Client: The site on ClpS, the Clp protease adaptor from a Chlorobiota bacterium, mixes greasy and aromatic side chains with acidic ones. How can a nanobody cover the former while accommodating the charges?

Target: MFLMHSTEQAPDILEIYEIETVDSQNANGNGNVILFNDDYHTFDDVIVQILKATHCSIQKAEQYTWEVHNNGKSNVFQGSIVDCLFVSAVLEEIDLKTHIEY

Starting nanobody: QVQLVESGGGLVRTGGSLRLSCAASGSIHKDYIFKWYRQAPGLQREWIATILVLGYVQYASSVEGRFTGSRENEETVYLYLNNLEPEDTAVYYCEVFNLNELEYYWGQGTQVTVSS

This is the structural model for those sequences.
């Protein structure tokens, strides 16, 4: 469940995925970036970061954020493994939790 | 710049209902995320609800089931306050986040007073 922007914050445990990639062989990509729910970010924070990471429409970023809120996770990007690493890194700049499926 | 106008506050008895409204104007780009907050005397401001661009609504647990947020259009949202209790007495504020500008705007607030 995402929270409003508030003065109440708790420490978070950051999970970082580092993946060595040979993505040049898979240009169309079977990689997926899965974004997970947390109790520390507001909807605003998440929507803005998805826009920054994926360059999707505002409507899509909002839809993904709502999916994460309701279902606990959302597939917010599909592409090459190299691109997924980049998207994941941008999302994790603000300590969002991601996982790359390939 | 975005201007916010809240309205609909007032004095109501326990168990009563009110409808608050917030209208935003002044930007040609209208991807607005609206939020409702309240602040009772001597307490910190409390988040109540977030109304997203597409009309999805997230509620604080303290008001879920009693309050309903809705989006009338790109520029106007409502907050329906039902089954009001004296503990709901507060100034209710609207905040807008404009996703196109990445800027936050606040209204002046509207007073809700719930009497026994």
């Amino acid at each position: 469940m995402f929270l409003m922007h508030s003065t109440e914050q708790a420490p978070d445990i950051l999970e970082i995925y580092e993946i060595e990639t040979v993505d040049s062989q898979n240009a169309n990509g079977n990689g997926n970036v899965i974004l997970f729910n947390d109790d520390y970010h507001t909807f605003d924070d998440v929507i803005v970061q998805i826009l920054k990471a994926t360059h999707c429409s505002i409507q899509k970023a909002e839809q993904y954020t709502w999916e994460v809120h309701n279902n606990g996770k959302s597939n917010v990007f599909q592409g090459s493994i190299v691109d997924c690493l980049f998207v994941s890194a941008v999302l994790e700049e603000i300590d969002l939790k991601t996982h790359i499926e390939y | 710049q975005v201007q916010l106008v809240e309205s609909g506050g007032g004095l109501v008895r326990t168990g009563g209902s009110l409808r608050l409204s917030c209208a935003a104007s002044g930007s040609i780009h209208k991807d607005y995320i609206f939020k409702w907050y309240r602040q009772a005397p001597g307490l910190q401001r409390e988040w109540i609800a977030t109304i997203l661009v597409l009309g999805y609504v997230q509620y604080a647990s303290s008001v879920e089931g009693r309050f309903t947020g809705s989006r009338e259009n790109e520029e106007t949202v409502y907050l329906y306050l039902n089954n009001l209790e004296p503990e709901d007495t507060a100034v209710y504020y609207c905040e807008v986040f404009n996703l196109n500008e990445l800027e936050y705007y606040w209204g002046q607030g509207t007073q809700v007073t719930v009497s026994s």

Consultant: Substitutions in the binder can probe that, each design being compared with the template, the best so far. All structures and binding effects here are computed, with no assay behind them. Numbering runs sequentially along each chain, not by an antibody scheme.

Client: In CDR2, L52 packs against target F43 and E62. What would you expect from L52F?

Consultant: Expect weaker binding, and no reliable pose. The ring may be too bulky for that space.

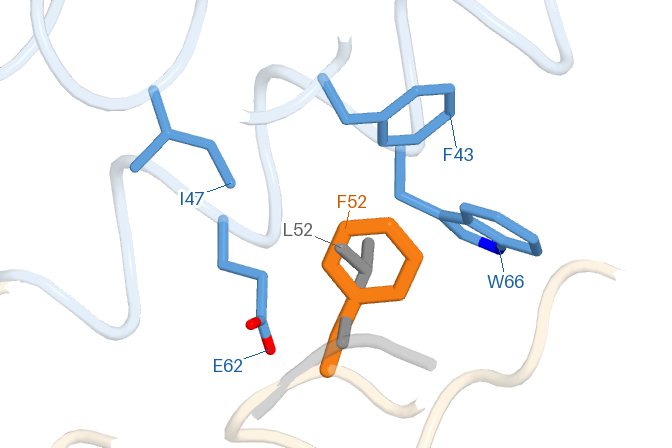
L52F by target F43 and E62; close-ups show old side chains gray, new ones orange and target residues blue. Each close-up shows one of several predicted models, with close polar atoms joined by dashes; some don't hold up in repeat predictions, and the text doesn't count them.

Client: Y56 rests on target W66, V57 grazes it, and CDR3's F97 meets target D44 and V48. Do Y56I, V57I and F97M change the hold?

Consultant: Yes, the predicted hold is far weaker, with no settled pose. Losing two aromatic rings could matter, but the effects are inseparable.

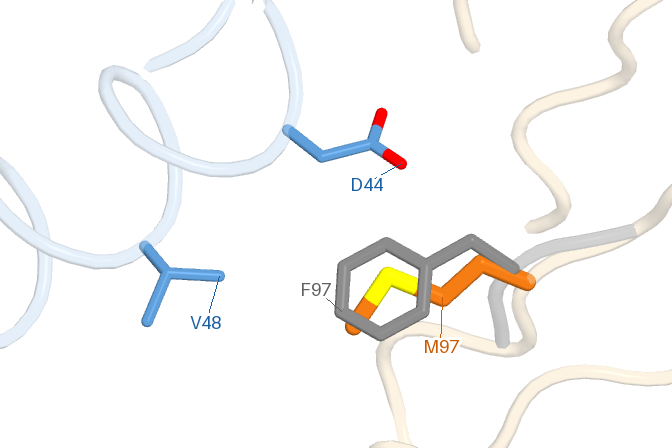
F97M overlaid on the template pose, by target D44 and V48.

Client: Y32 has no steady contact, while Y104 hydrogen-bonds to target D44. Are Y32F, Y56P and Y104R worth keeping?

Consultant: No, predicted binding declines and the placement is uncertain. Arginine might suit an acid, but proline removes the ring facing target W66 and may distort CDR2.

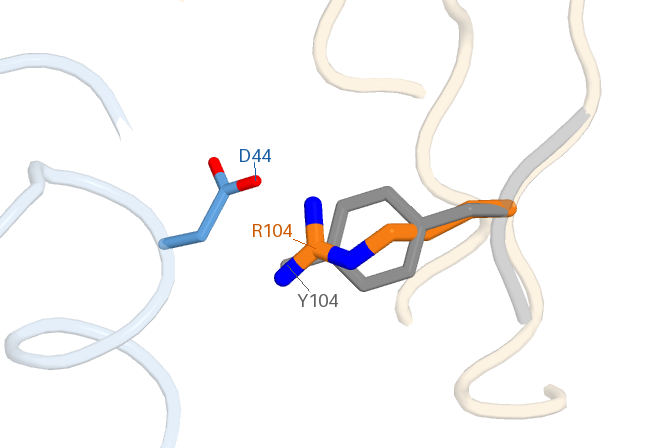
Y104R overlaid on the template pose, by target D44.

Client: Do L52F, Y56P and V57F, at the positions facing target F43, E62 and W66, make a better or worse binder?

Consultant: A far worse one, by prediction, without a dependable pose. Crowding and a constrained backbone may compound each other.

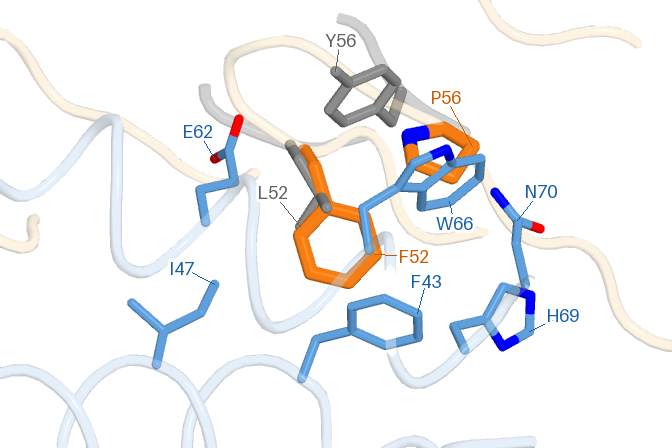
L52F and Y56P overlaid on the template pose, by target F43, E62 and W66.

Client: V53 packs on target E62 and makes a backbone hydrogen bond with it. What about L52R, V53R and V57A?

Consultant: Expect much weaker binding, with no clear pose. Even near an acid, long charged side chains may fit poorly where compact ones packed.

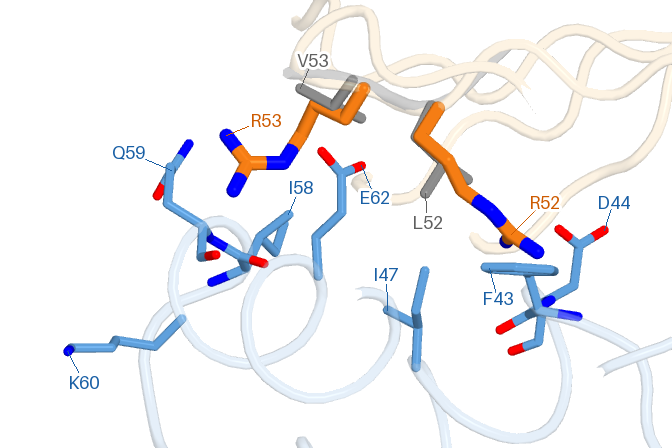
L52R and V53R overlaid on the template pose, by target F43 and E62.

Client: CDR3's L99 touches target I47 and I58. Does the hold differ with Y56E and L99V?

Consultant: Yes, it is modelled as far weaker, with no trustworthy pose. Glutamate could repel target E62, and valine shortens a hydrophobic contact.

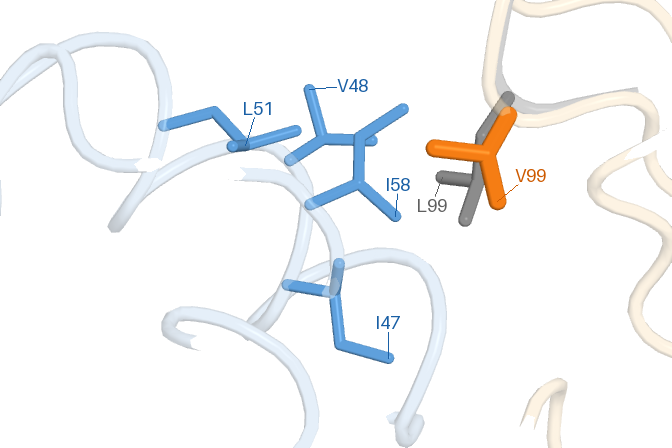
L99V overlaid on the template pose, by target I47 and I58.

Client: At those same contacts with target F43, E62, W66, I47 and I58, are L52V, V57I and L99I worth keeping?

Consultant: Yes, predicted binding improves, making this the template. The pose shifts: V52 adds target I47, I57 skims F43 and W66, and I99 keeps I58. Binder K35, W47 and Y56 gain packing on target D44, T42 and E62 respectively, while binder F97 and Y104 lose their packing and hydrogen bond with D44. The smaller valine may allow closer seating, though no substitution is isolated.

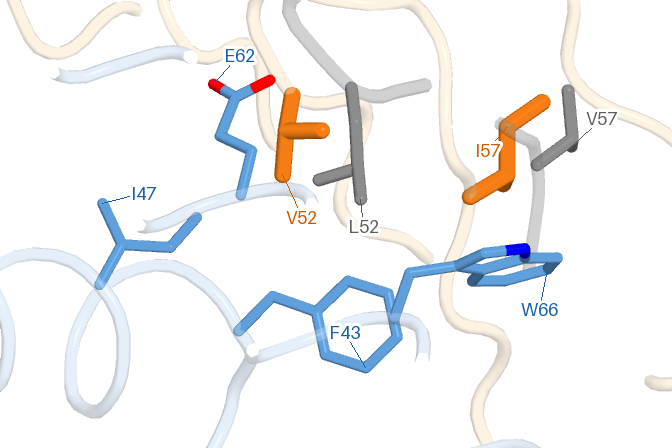
L52V and V57I by target F43, I47, E62 and W66.

Client: CDR1's D31 lies against target I58. Is the binder better or worse with D31W?

Consultant: Far worse in the prediction, which finds no firm pose. Tryptophan looks suited to a greasy neighbor, but may simply lack room.

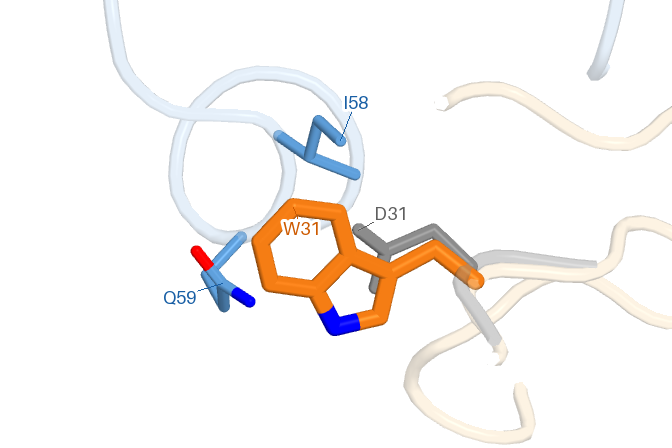
D31W overlaid on the template pose, by target I58 and Q59.

Client: F97 now packs only on target V48. What would you expect from F97L?

Consultant: Expect stronger binding, so this becomes the template. L97 only brushes target D44 and V48, but binder I33 gains target I47, and binder L102 gains V48. Removing the ring probably lets its neighbors close in.

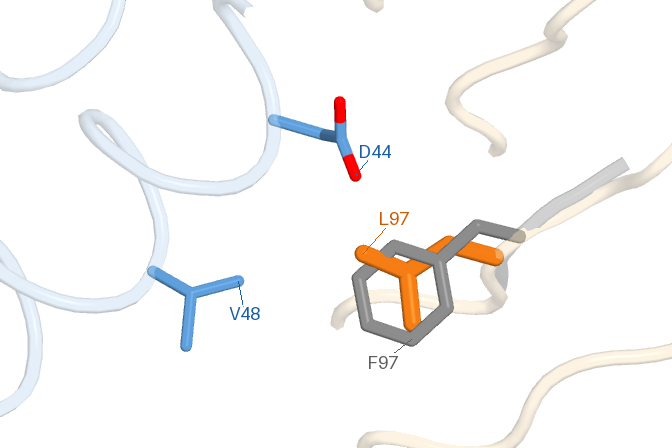
F97L by target D44 and V48.

Client: Y56 lies on target E62 and W66, and I57 skims F43 and W66. Do Y56F and I57V alter the hold?

Consultant: Yes, the computed hold is better, and both enter the template. F56 adds target Q63, while V57 keeps the same glancing contacts. Shedding the hydroxyl may help the ring settle, though valine could contribute.

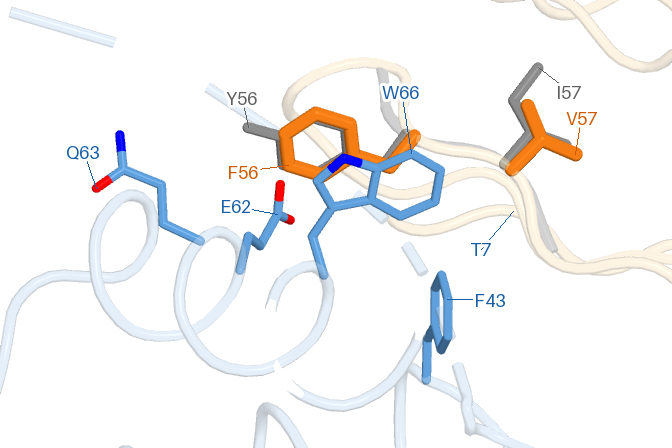
Y56F and I57V by target F43, E62, Q63 and W66.

Client: With F56 spanning target E62, Q63 and W66, is F56K worth adopting?

Consultant: No, predicted binding declines. Lysine keeps only W66 and forms no salt bridge with E62, suggesting that a broad nonpolar face matters more than charge.

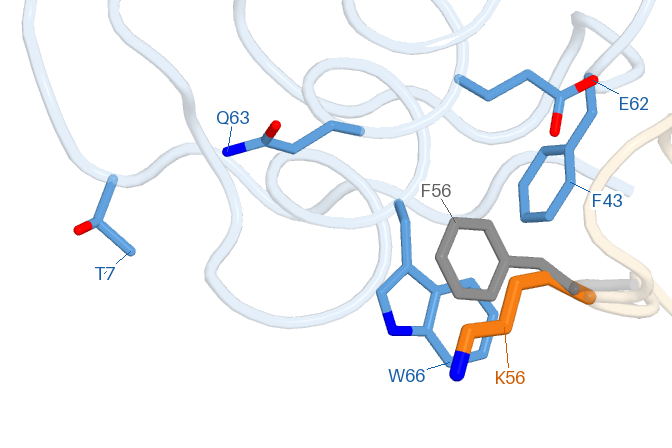
F56K by target E62, Q63 and W66.

Client: I51 has no steady contact, and Y104 now just grazes target D44 and D45. Better or worse with I51Y, F56Y and Y104N?

Consultant: Much worse, as modelled, with no convincing pose. Position 51 usually points into a nanobody's core, so tyrosine might disturb the fold, but the cause is unresolved.

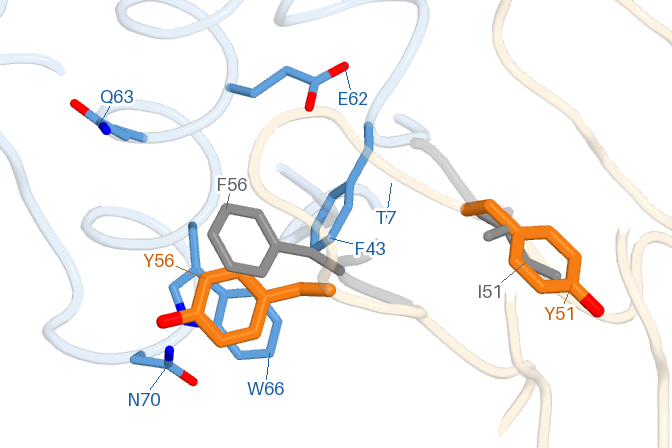
F56Y and I51Y overlaid on the template pose, by target F43, E62 and W66.

Client: What would you expect from F56R alone, replacing the ring on target E62, Q63 and W66?

Consultant: Expect far weaker binding and an undefined pose. As with lysine, a flexible cation seems a poor replacement for the ring.

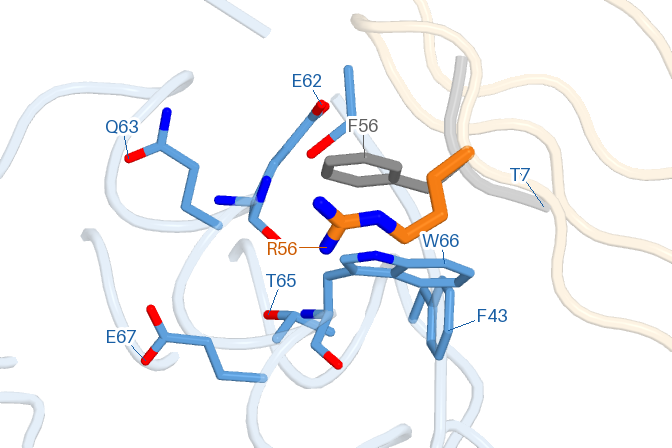
F56R overlaid on the template pose, by target E62, Q63 and W66.

Client: L54 packs on target Q59 and E62, with a backbone hydrogen bond to E62. G55 has no steady contact, and I99 now touches target V48, L51 and I58. Do L54I, G55E and I99V change the hold?

Consultant: Yes, the predicted hold drops sharply, and no pose is secure. Replacing glycine may strain the turn, and valine may underfill the hydrophobic patch.

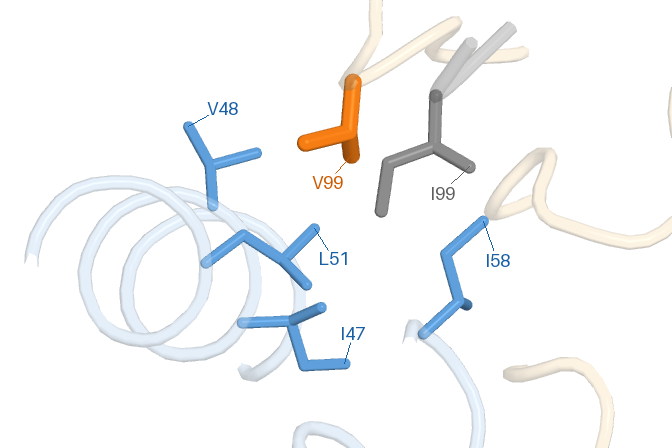
I99V overlaid on the template pose, by target V48, L51 and I58.

Client: T50 lightly touches target T42, F43 and D44, and N100 brushes target I58. Are T50L, F56Y and N100V worth keeping?

Consultant: No, predicted binding falls steeply. Leucine might crowd the interface, but without a reliable pose, contacts cannot explain the result.

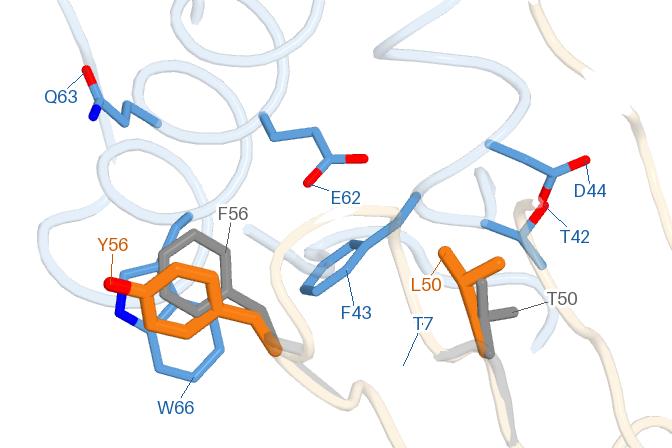
F56Y and T50L overlaid on the template pose, by target F43, D44 and W66.

Client: V52 sits against target F43, I47 and E62. Do the reversions V52L and F56Y give a better or worse binder?

Consultant: A far worse one, by prediction. L52 keeps the same partners, but Y56 retains only target W66, and binder K35 loses target T42. The extra bulk may keep CDR2 from seating closely.

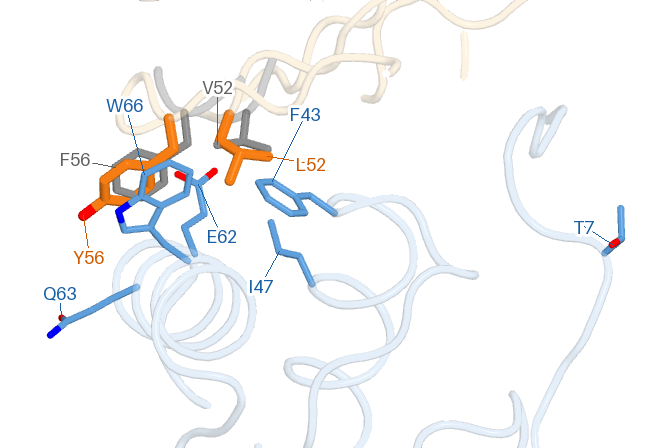
V52L and F56Y by target F43, I47, E62 and W66.

Client: What would you expect from V52A, F56R and I99L, at the contacts with target F43, W66, I58 and their neighbors?

Consultant: Expect much weaker binding. A52 keeps only target E62, L99 only target I58, and binder V53 stops packing on E62. R56 touches target W66 and E62, gaining a backbone hydrogen bond to the latter, which apparently cannot repay the lost hydrophobic packing.

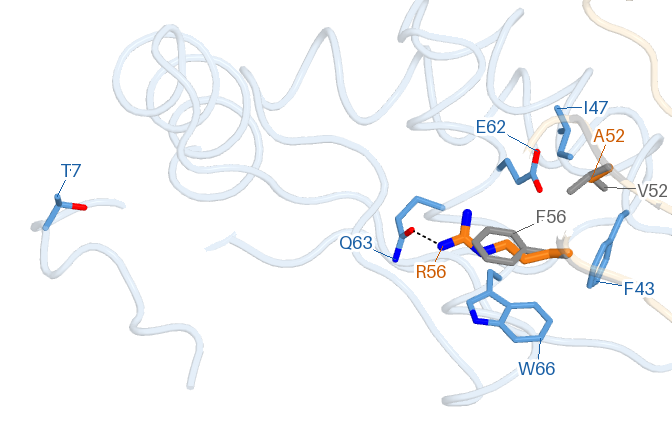
F56R and V52A by target F43, I47, E62 and W66.

Client: CDR1's K35 packs on target T42 and D44, forming a salt bridge with D44. Does the hold change with K35N, F56Y and I99F?

Consultant: Yes, it is predicted to weaken greatly, with no credible pose. Asparagine cannot form that salt bridge, and phenylalanine may overfill its patch, though neither is isolated.

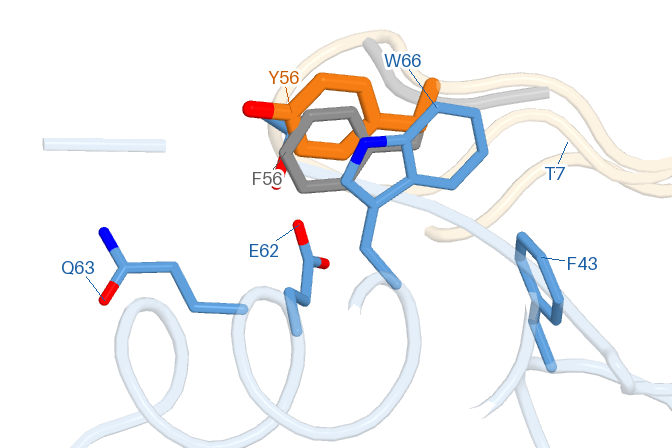
F56Y overlaid on the template pose, by target E62, Q63 and W66.

Client: Which design is best overall?

Consultant: The one carrying L52V, Y56F, F97L and L99I, with position 57 back to valine. It has a confidently modelled interface and is predicted to bind far better than the start.

Final nanobody: QVQLVESGGGLVRTGGSLRLSCAASGSIHKDYIFKWYRQAPGLQREWIATIVVLGFVQYASSVEGRFTGSRENEETVYLYLNNLEPEDTAVYYCEVLNINELEYYWGQGTQVTVSS

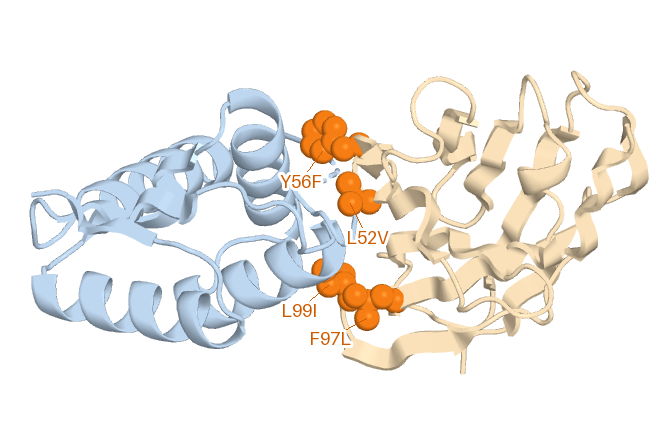
The final complex, with target pale blue, binder pale orange and side chains differing from the start as orange spheres.

Client: So what does this target want?

Consultant: The predictions favor closely fitted nonpolar side chains on the binder: valine at 52 against target F43 and I47, phenylalanine at 56 across target E62, Q63 and W66, and isoleucine at 99 against target V48, L51 and I58. Leucine at 97 appears to leave room for binder I33 and L102 to pack.

The favored design also retains its polar anchors: binder K35 pairs with target D44, binder V53 and L54 make backbone hydrogen bonds with target E62, and binder Q58 hydrogen-bonds to the backbone of target H41 and F43. The predictions argue against large rings at 31 or 52, and against trading the ring at 56 for a positive charge merely because an acid is nearby.